Designing a nanobody against a Hymenobacter KTSC domain

How do you grip a helical surface made largely of alanines and other nonpolar residues, while also satisfying the amide side chains and the arginine scattered among them? That is the problem posed by this site on a KTSC domain-containing protein from Hymenobacter. All structures and outcomes here are computed, and none is measured in the lab.

Target sequence: MQRRPVRSTSLKAVGYEAATQTLEIEYRHGGLVRYAGVPAAIHAALLQLPNKALFVEQVLERGYEREQVRG

Starting nanobody: QVQLQESGGGSVQAGGSLTLSCAASGYTSSILVVGWFRQAPGKENEGVAAIIMRTGAKTYADSVKGRFTISRDNAKDTVYLRMNSLKPEDTAIYYCASLRRNSTSVSGFDYWGQGTQVTVSS

The predicted pose of the binder on its target:
Amino acid sequence: MQRRPVRSTSLKAVGYEAATQTLEIEYRHGGLVRYAGVPAAIHAALLQLPNKALFVEQVLERGYEREQVRG
Amino acid sequence: QVQLQESGGGSVQAGGSLTLSCAASGYTSSILVVGWFRQAPGKENEGVAAIIMRTGAKTYADSVKGRFTISRDNAKDTVYLRMNSLKPEDTAIYYCASLRRNSTSVSGFDYWGQGTQVTVSS
């Protein structure tokens, strides 16, 4: 999955694959987390909003199945 | 089937304050996030602040932290943006927008207000 760099103090990059509705968060500390069943609208909103880490915590962590891929 | 209407824009001198309102109607229980965005002439649309409706958690762009406050009225489907210590650089059309839980939009926020002009003179 290709990931795009993002402007954040804790997040390094975000990847999204619409065909599988899979969103991937790469952390600056080296962790890699996947969220399943994420609609394209949620991914787009994450990219549009200022504090992305808060959106991950408040929307992704609360609404979608999570898999720790690395770290 | 959400409608958003902004109000409260206007002209103020630098250092002044304004409060914007975003009144929501329709199926407002479907709203997950309300955000304020702004667009200055010749610039890209910028996310300014957002509030997660279920938890009340708030976020701000670095350029407005400490000066702007997003809030909501528990009795009404209304979200506010209180803007203090305004600068000429804050001059823009301000839009409120909503993200619904079940949005199928590929562009993210699926309902937008018409915008309200804020002009800050030096």
């Amino acid at each position: 999955m290709q990931r795009r760099p993002v402007r954040s103090t804790s997040l390094k990059a975000v990847g999204y694959e619409a065909a599988t509705q899979t969103l991937e968060i790469e952390y600056r500390h080296g962790g890699l987390v996947r969220y399943a069943g994420v609609p394209a609208a949620i991914h787009a909103a994450l990219l549009q909003l200022p504090n992305k880490a808060l959106f991950v915590e408040q929307v992704l962590e609360r609404g979608y199945e999570r898999e720790q891929v690395r770290g | 089937q959400v409608q958003l209407q902004e109000s409260g824009g206007g002209s103020v001198q630098a250092g002044g304050s304004l409060t914007l309102s975003c009144a929501a109607s329709g199926y407002t229980s479907s709203i997950l996030v309300v955000g304020w965005f702004r667009q200055a002439p010749g610039k890209e649309n910028e996310g300014v602040a957002a509030i997660i409706m279920r938890t009340g958690a708030k976020t701000y762009a670095d350029s407005v932290k400490g000066r702007f406050t997003i809030s909501r009225d528990n009795a009404k489907d209304t979200v506010y943006l209180r803007m203090n210590s305004l600068k000429p650089e804050d001059t823009a059309i301000y839009y409120c927008a909503s993200l619904r839980r079940n949005s199928t939009s590929v562009s993210g926020f699926d309902y937008w207000g018409q915008g309200t002009q804020v002009t800050v003179s030096s």

Numbering runs sequentially along each chain, with no antibody scheme. Each variant is made from the running best, initially the starting design.

One would expect the Thr59Ile and Leu99Ser variant to bind about as tightly as the start, so neither substitution is kept. In CDR2, Thr59 hydrogen bonds to the backbone of target Asn51, whereas isoleucine meets target Leu54, Phe55 and Val59. In CDR3, Leu99 covers target Ala41, Ile42, Ala45 and Phe55, whereas serine reaches only Ala41. A nonpolar gain may offset a nonpolar loss, though the whole nanobody also shifts.

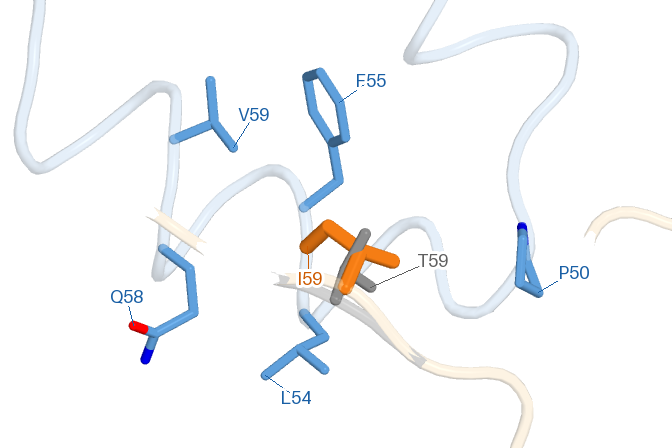
Thr59Ile near target Leu54, Phe55 and Val59, with the old binder laid onto the new pose, the old side chain gray, the new one orange and target residues blue. These views use one predicted model apiece and draw its polar contacts as dashes; the discussion ignores those that don't recur across predictions.

Ala50Trp with Val106Pro is likely an improvement, and the pair becomes the running best. Ala50 in CDR2 only grazes target Leu49. Tryptophan spreads over target Leu49, Pro50, Leu54 and Phe55 and hydrogen bonds to the Pro50 backbone, a natural job for a broad ring with an NH donor. Framework residues Phe37 and Ala61 also join the interface. CDR3 position 106 merely brushes target Ala40 and Ala44 either way. The contacts point to tryptophan, but this variant cannot separate the two substitutions.

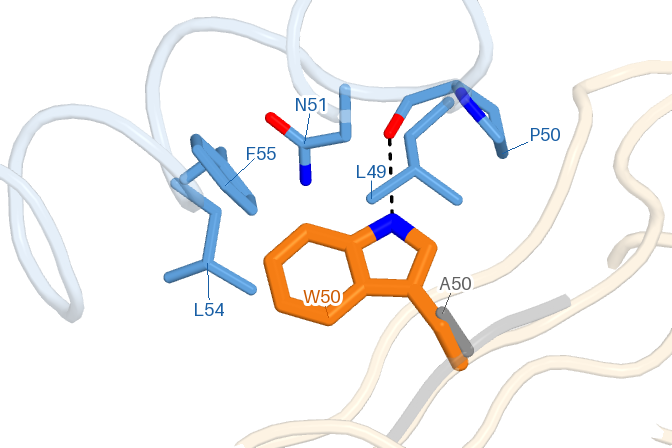
Ala50Trp beside target Leu49, Pro50, Leu54 and Phe55.

Ser103Leu, when placed in the running best, shifts predicted binding sharply for the worse and is dropped. This CDR3 serine lightly touches target Pro39 and Ala41. Leucine settles against target Ala41 and Ile42, but binder Leu99 loses Ala41, suggesting that the leucines compete for the same surface.

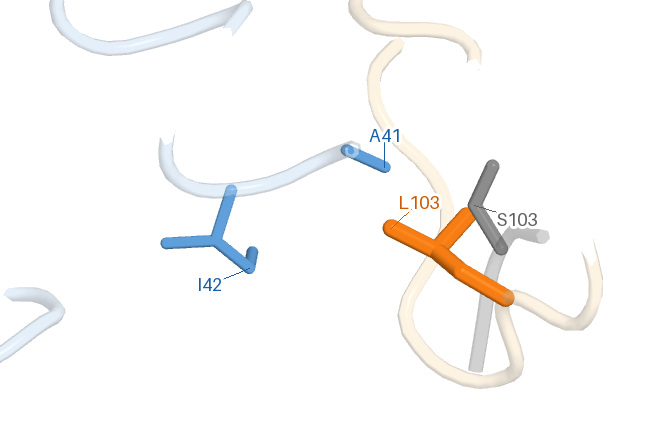
Ser103Leu beside target Ala41 and Ile42.

One would expect the Ser103Gly variant to bind more tightly than the running best, and it is carried forward. Glycine has the same faint contact with target Pro39 and Ala41, but Arg101 in CDR3 gains a hydrogen bond to the backbone of target Val59. Glycine's backbone freedom may let the loop settle better.

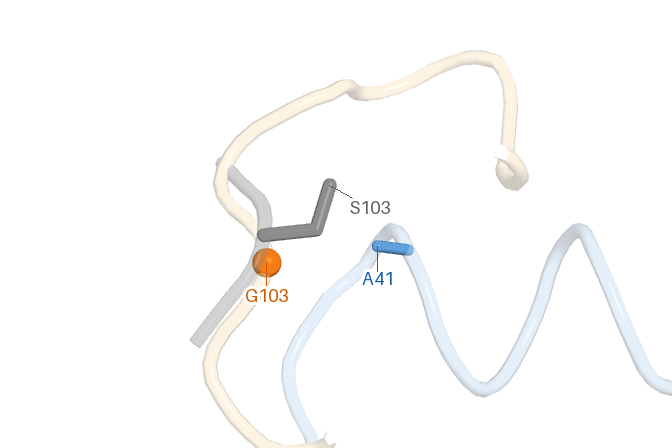
Ser103Gly beside target Ala41.

Gly108Ser is likely a large setback, so glycine stays. This CDR3 glycine skims target Ala41, Ala44, Ala45 and Gln48. Serine presses against Ala44 and Ala45 and hydrogen bonds to Gln48. Although CDR2 gains some contacts, binder Leu32 in CDR1 loses target Val59, binder Phe37 loses target Leu49, and binder Trp50 loses its hydrogen bond. Even a small side chain here may change how the nanobody sits on the helix.

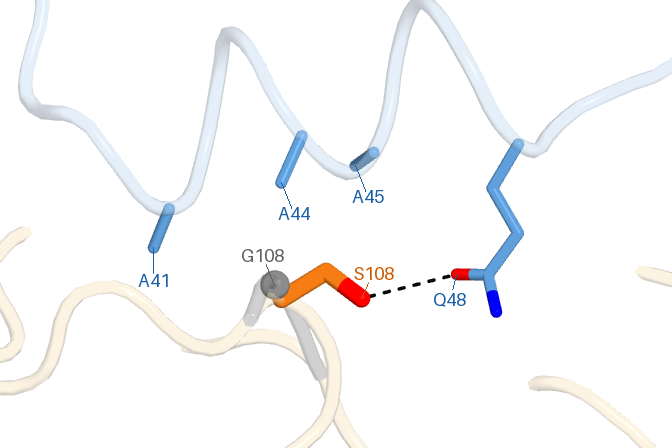
Gly108Ser beside target Ala41, Ala44, Ala45 and Gln48.

Trp50Ala, when placed in the running best, greatly weakens predicted binding and is rejected. The ring's broad coverage and hydrogen bond give way to a glancing contact with target Leu49, and binder Phe37 and Ala61 disengage. Because binder Pro106 remains, this variant isolates the value of the tryptophan.

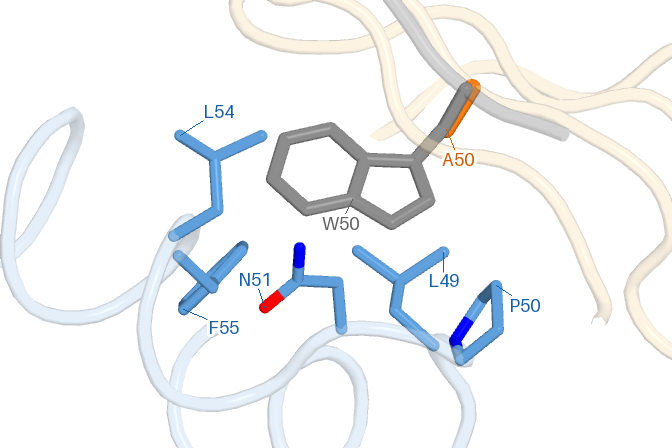
Trp50Ala beside target Leu49, Pro50, Leu54 and Phe55.

One would expect the Gly108Arg variant to bind far more weakly than the running best, and it is discarded. It cannot be placed reliably on the target, so there are no new contacts to interpret. A long, charged side chain plausibly fits poorly where glycine faces the target's alanines.

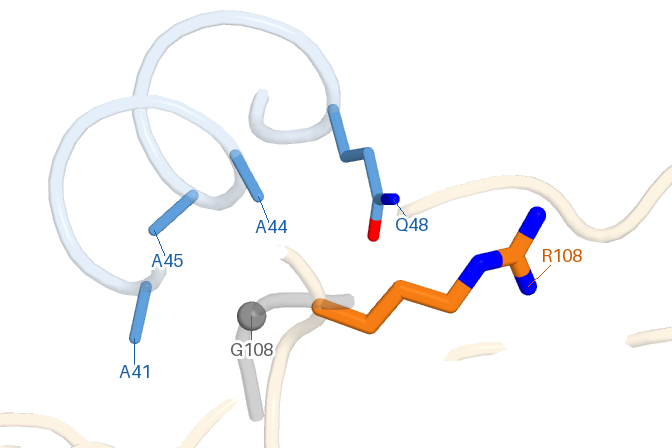
Gly108Arg with target Ala41, Ala44, Ala45 and Gln48.

Ser105Asn is likely an improvement, and it joins the running best. Serine at this CDR3 position brushes target Ala40 and Ala41, and asparagine brushes only Ala41. Binder Arg101 gains contact with target Gly63, so the effect may travel through the loop, but the local contacts do not explain it.

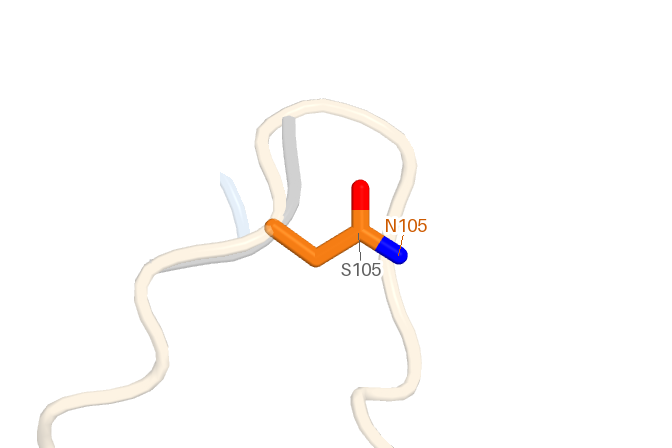
Ser105Asn, with no target residue close enough to be drawn.

Trp50Ala with Pro106Val, when placed in the running best, shifts predicted binding very unfavorably, and both are dropped. Alanine retains only target Leu49 from the tryptophan's patch, and binder Arg101 loses its bond to target Val59. Valine sits more firmly against target Ala40 than proline does. Losing tryptophan could account for the result, so the contribution of Pro106 remains unknown.

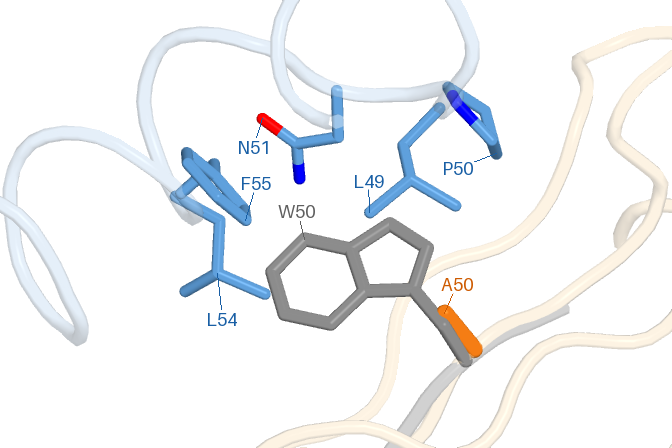
Trp50Ala with target Leu49, Pro50, Asn51, Leu54 and Phe55.

One would expect the Leu99Lys and Gly108Leu variant to bind far more weakly, and the running best stands. No trustworthy bound arrangement emerges. Lysine brings a charge to the nonpolar patch around target Ile42 and Phe55, while leucine adds bulk opposite target Ala44 and Ala45. Either could be responsible.

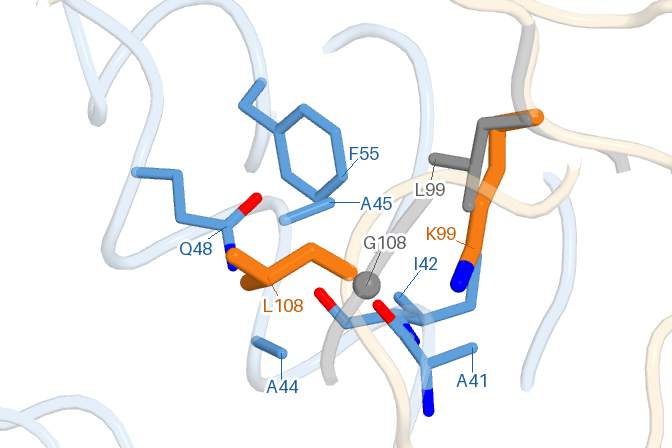
Leu99Lys and Gly108Leu laid onto the earlier design's pose, with target Ala41, Ile42, Ala44, Ala45, Gln48 and Phe55.

Thr59Val with Pro106Leu is likely a large setback and is not kept. In the running best, Thr59 touches target Asn51 and Leu54 and hydrogen bonds to Asn51. Valine touches both and target Pro50, but has no hydroxyl for the bond. Leucine, like proline, hardly meets the target's alanines, while binder Arg101 loses its hold on target Val59 and Gly63. The cost could come from the missing hydroxyl, an altered CDR3, or both.

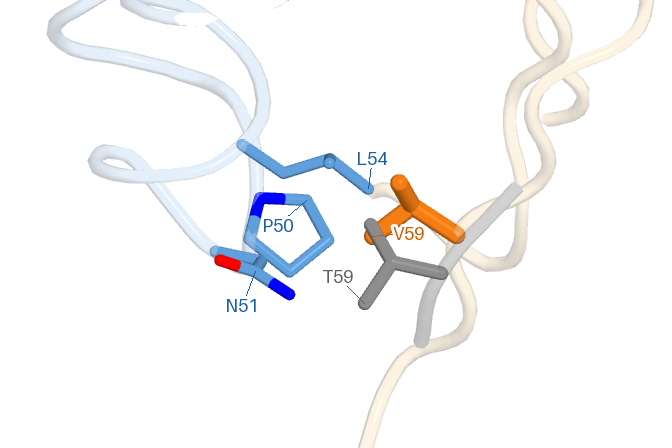
Thr59Val beside target Pro50, Asn51 and Leu54.

Trp50Ile, when placed in the running best, sharply reduces predicted binding, so tryptophan stays. Isoleucine reaches target Leu49 but gives up Pro50, Leu54, Phe55 and the backbone hydrogen bond. The framework contacts of Phe37 and Ala61 go too. Being hydrophobic is apparently not enough without the ring's reach or its donor.

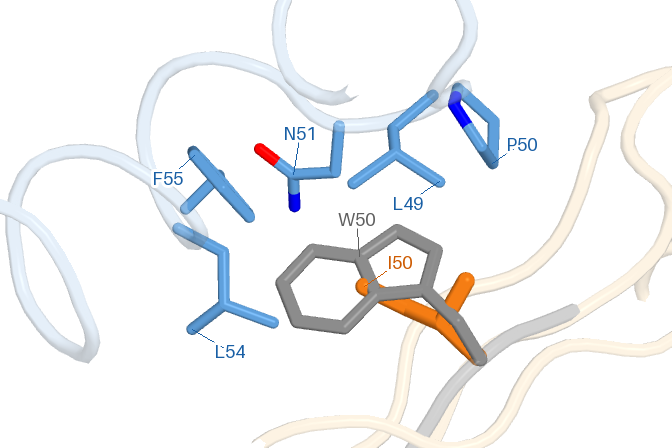
Trp50Ile beside target Leu49, Pro50, Leu54 and Phe55.

One would expect the Thr55Leu variant to bind much more weakly than the running best, and it is set aside. This CDR2 threonine hydrogen bonds to target Gln58, whereas leucine leans on target Arg62. Binder Leu32 loses target Val59, and binder Arg101 moves its hydrogen bond from the backbone of Val59 to that of target Gly63. The new nonpolar contact seems a poor trade for the polar one.

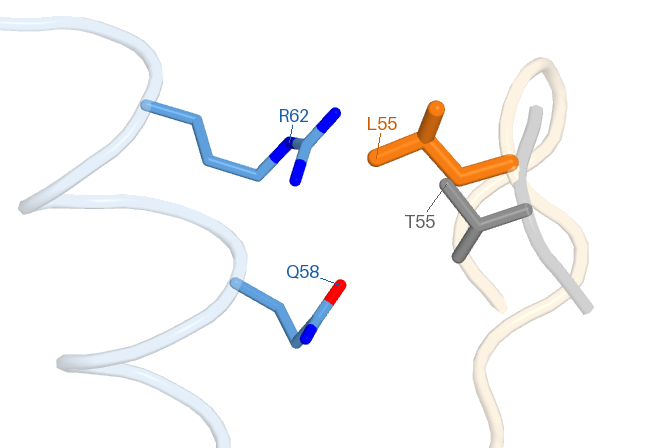
Thr55Leu beside target Gln58 and Arg62.

Ser107Gly is likely a wash, and serine is retained. Either residue at this CDR3 position hydrogen bonds to target Gln48 through its own backbone, which probably explains why removing the side chain matters so little.

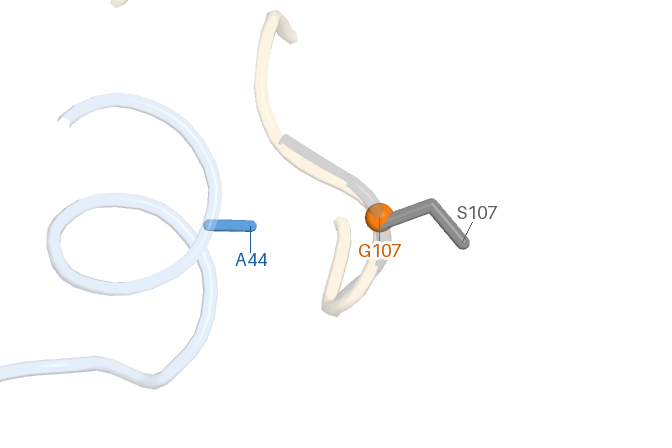
Ser107Gly beside target Ala44.

Thr59Gln with Asn105Val, when placed in the running best, shifts predicted binding strongly for the worse, and neither is kept. Glutamine bonds to the backbone of target Asn51 instead of its side chain, and leaves target Leu54 for Leu49 and Pro50. It may crowd binder Trp50, which loses its hydrogen bond. Binder Arg54 also comes near the like charge of target Arg62. Position 105 only grazes target Ala41 either way, but an indirect effect cannot be excluded.

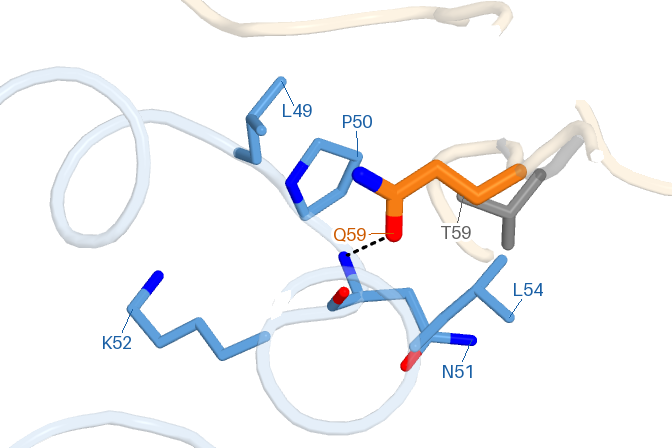
Thr59Gln beside target Leu49, Pro50, Asn51 and Leu54.

One would expect the Ile52Tyr variant to bind about as tightly as the running best, so isoleucine stays. Ile52 in CDR2 rests on target Gln58. Tyrosine adds target Leu54, Phe55 and Val59, plus a hydrogen bond to the Phe55 backbone. However, binder Leu32 and Phe37 lose contacts, binder Trp50 loses its hydrogen bond, and binder Arg54 approaches target Arg62. The gains and losses appear to cancel.

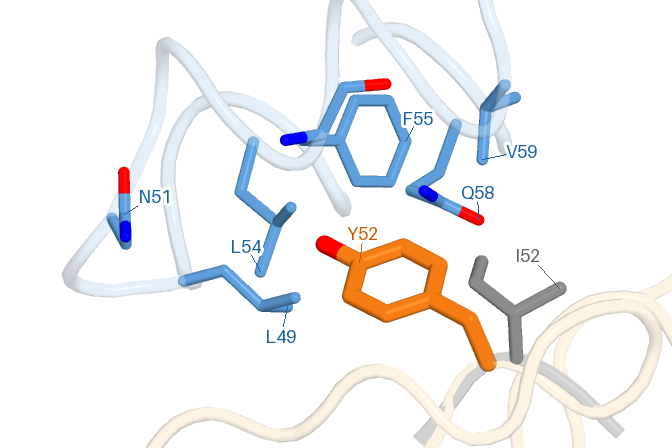
Ile52Tyr beside target Leu54, Phe55, Gln58 and Val59.

The best design overall carries Ala50Trp, Ser103Gly, Ser105Asn and Val106Pro. It is predicted to bind far better than the start, with a confidently modelled interface.

Final nanobody: QVQLQESGGGSVQAGGSLTLSCAASGYTSSILVVGWFRQAPGKENEGVAWIIMRTGAKTYADSVKGRFTISRDNAKDTVYLRMNSLKPEDTAIYYCASLRRNGTNPSGFDYWGQGTQVTVSS

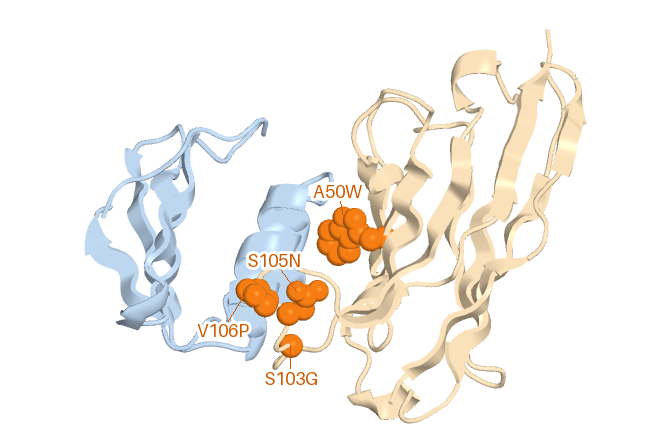
The final complex, with the target pale blue, the binder pale orange and side chains that differ from the start as orange spheres.

For this target, the predictions favor tryptophan at binder position 50, covering target Leu49, Pro50, Leu54 and Phe55 while bonding to the backbone. Both alanine and isoleucine fall far short. Binder Leu99 and Phe109 supply further nonpolar cover around target Ala45, supported by binder Leu32, Phe37 and Ala61, though none of these is tested alone. On the polar side, the favored design pairs binder Thr55 with target Gln58 and binder Thr59 with target Asn51, the latter preference resting only on paired substitutions. Binder Arg101 bonds to the target backbone at Val59, and the backbone of binder position 107 meets target Gln48 with either serine or glycine.

In CDR3, the predictions favor glycine at 103 and 108, and asparagine over serine at 105. They argue against adding bulk at those glycines, replacing Thr55 with a nonpolar residue like leucine, or gaining local contacts at the expense of those the rest of the nanobody already makes.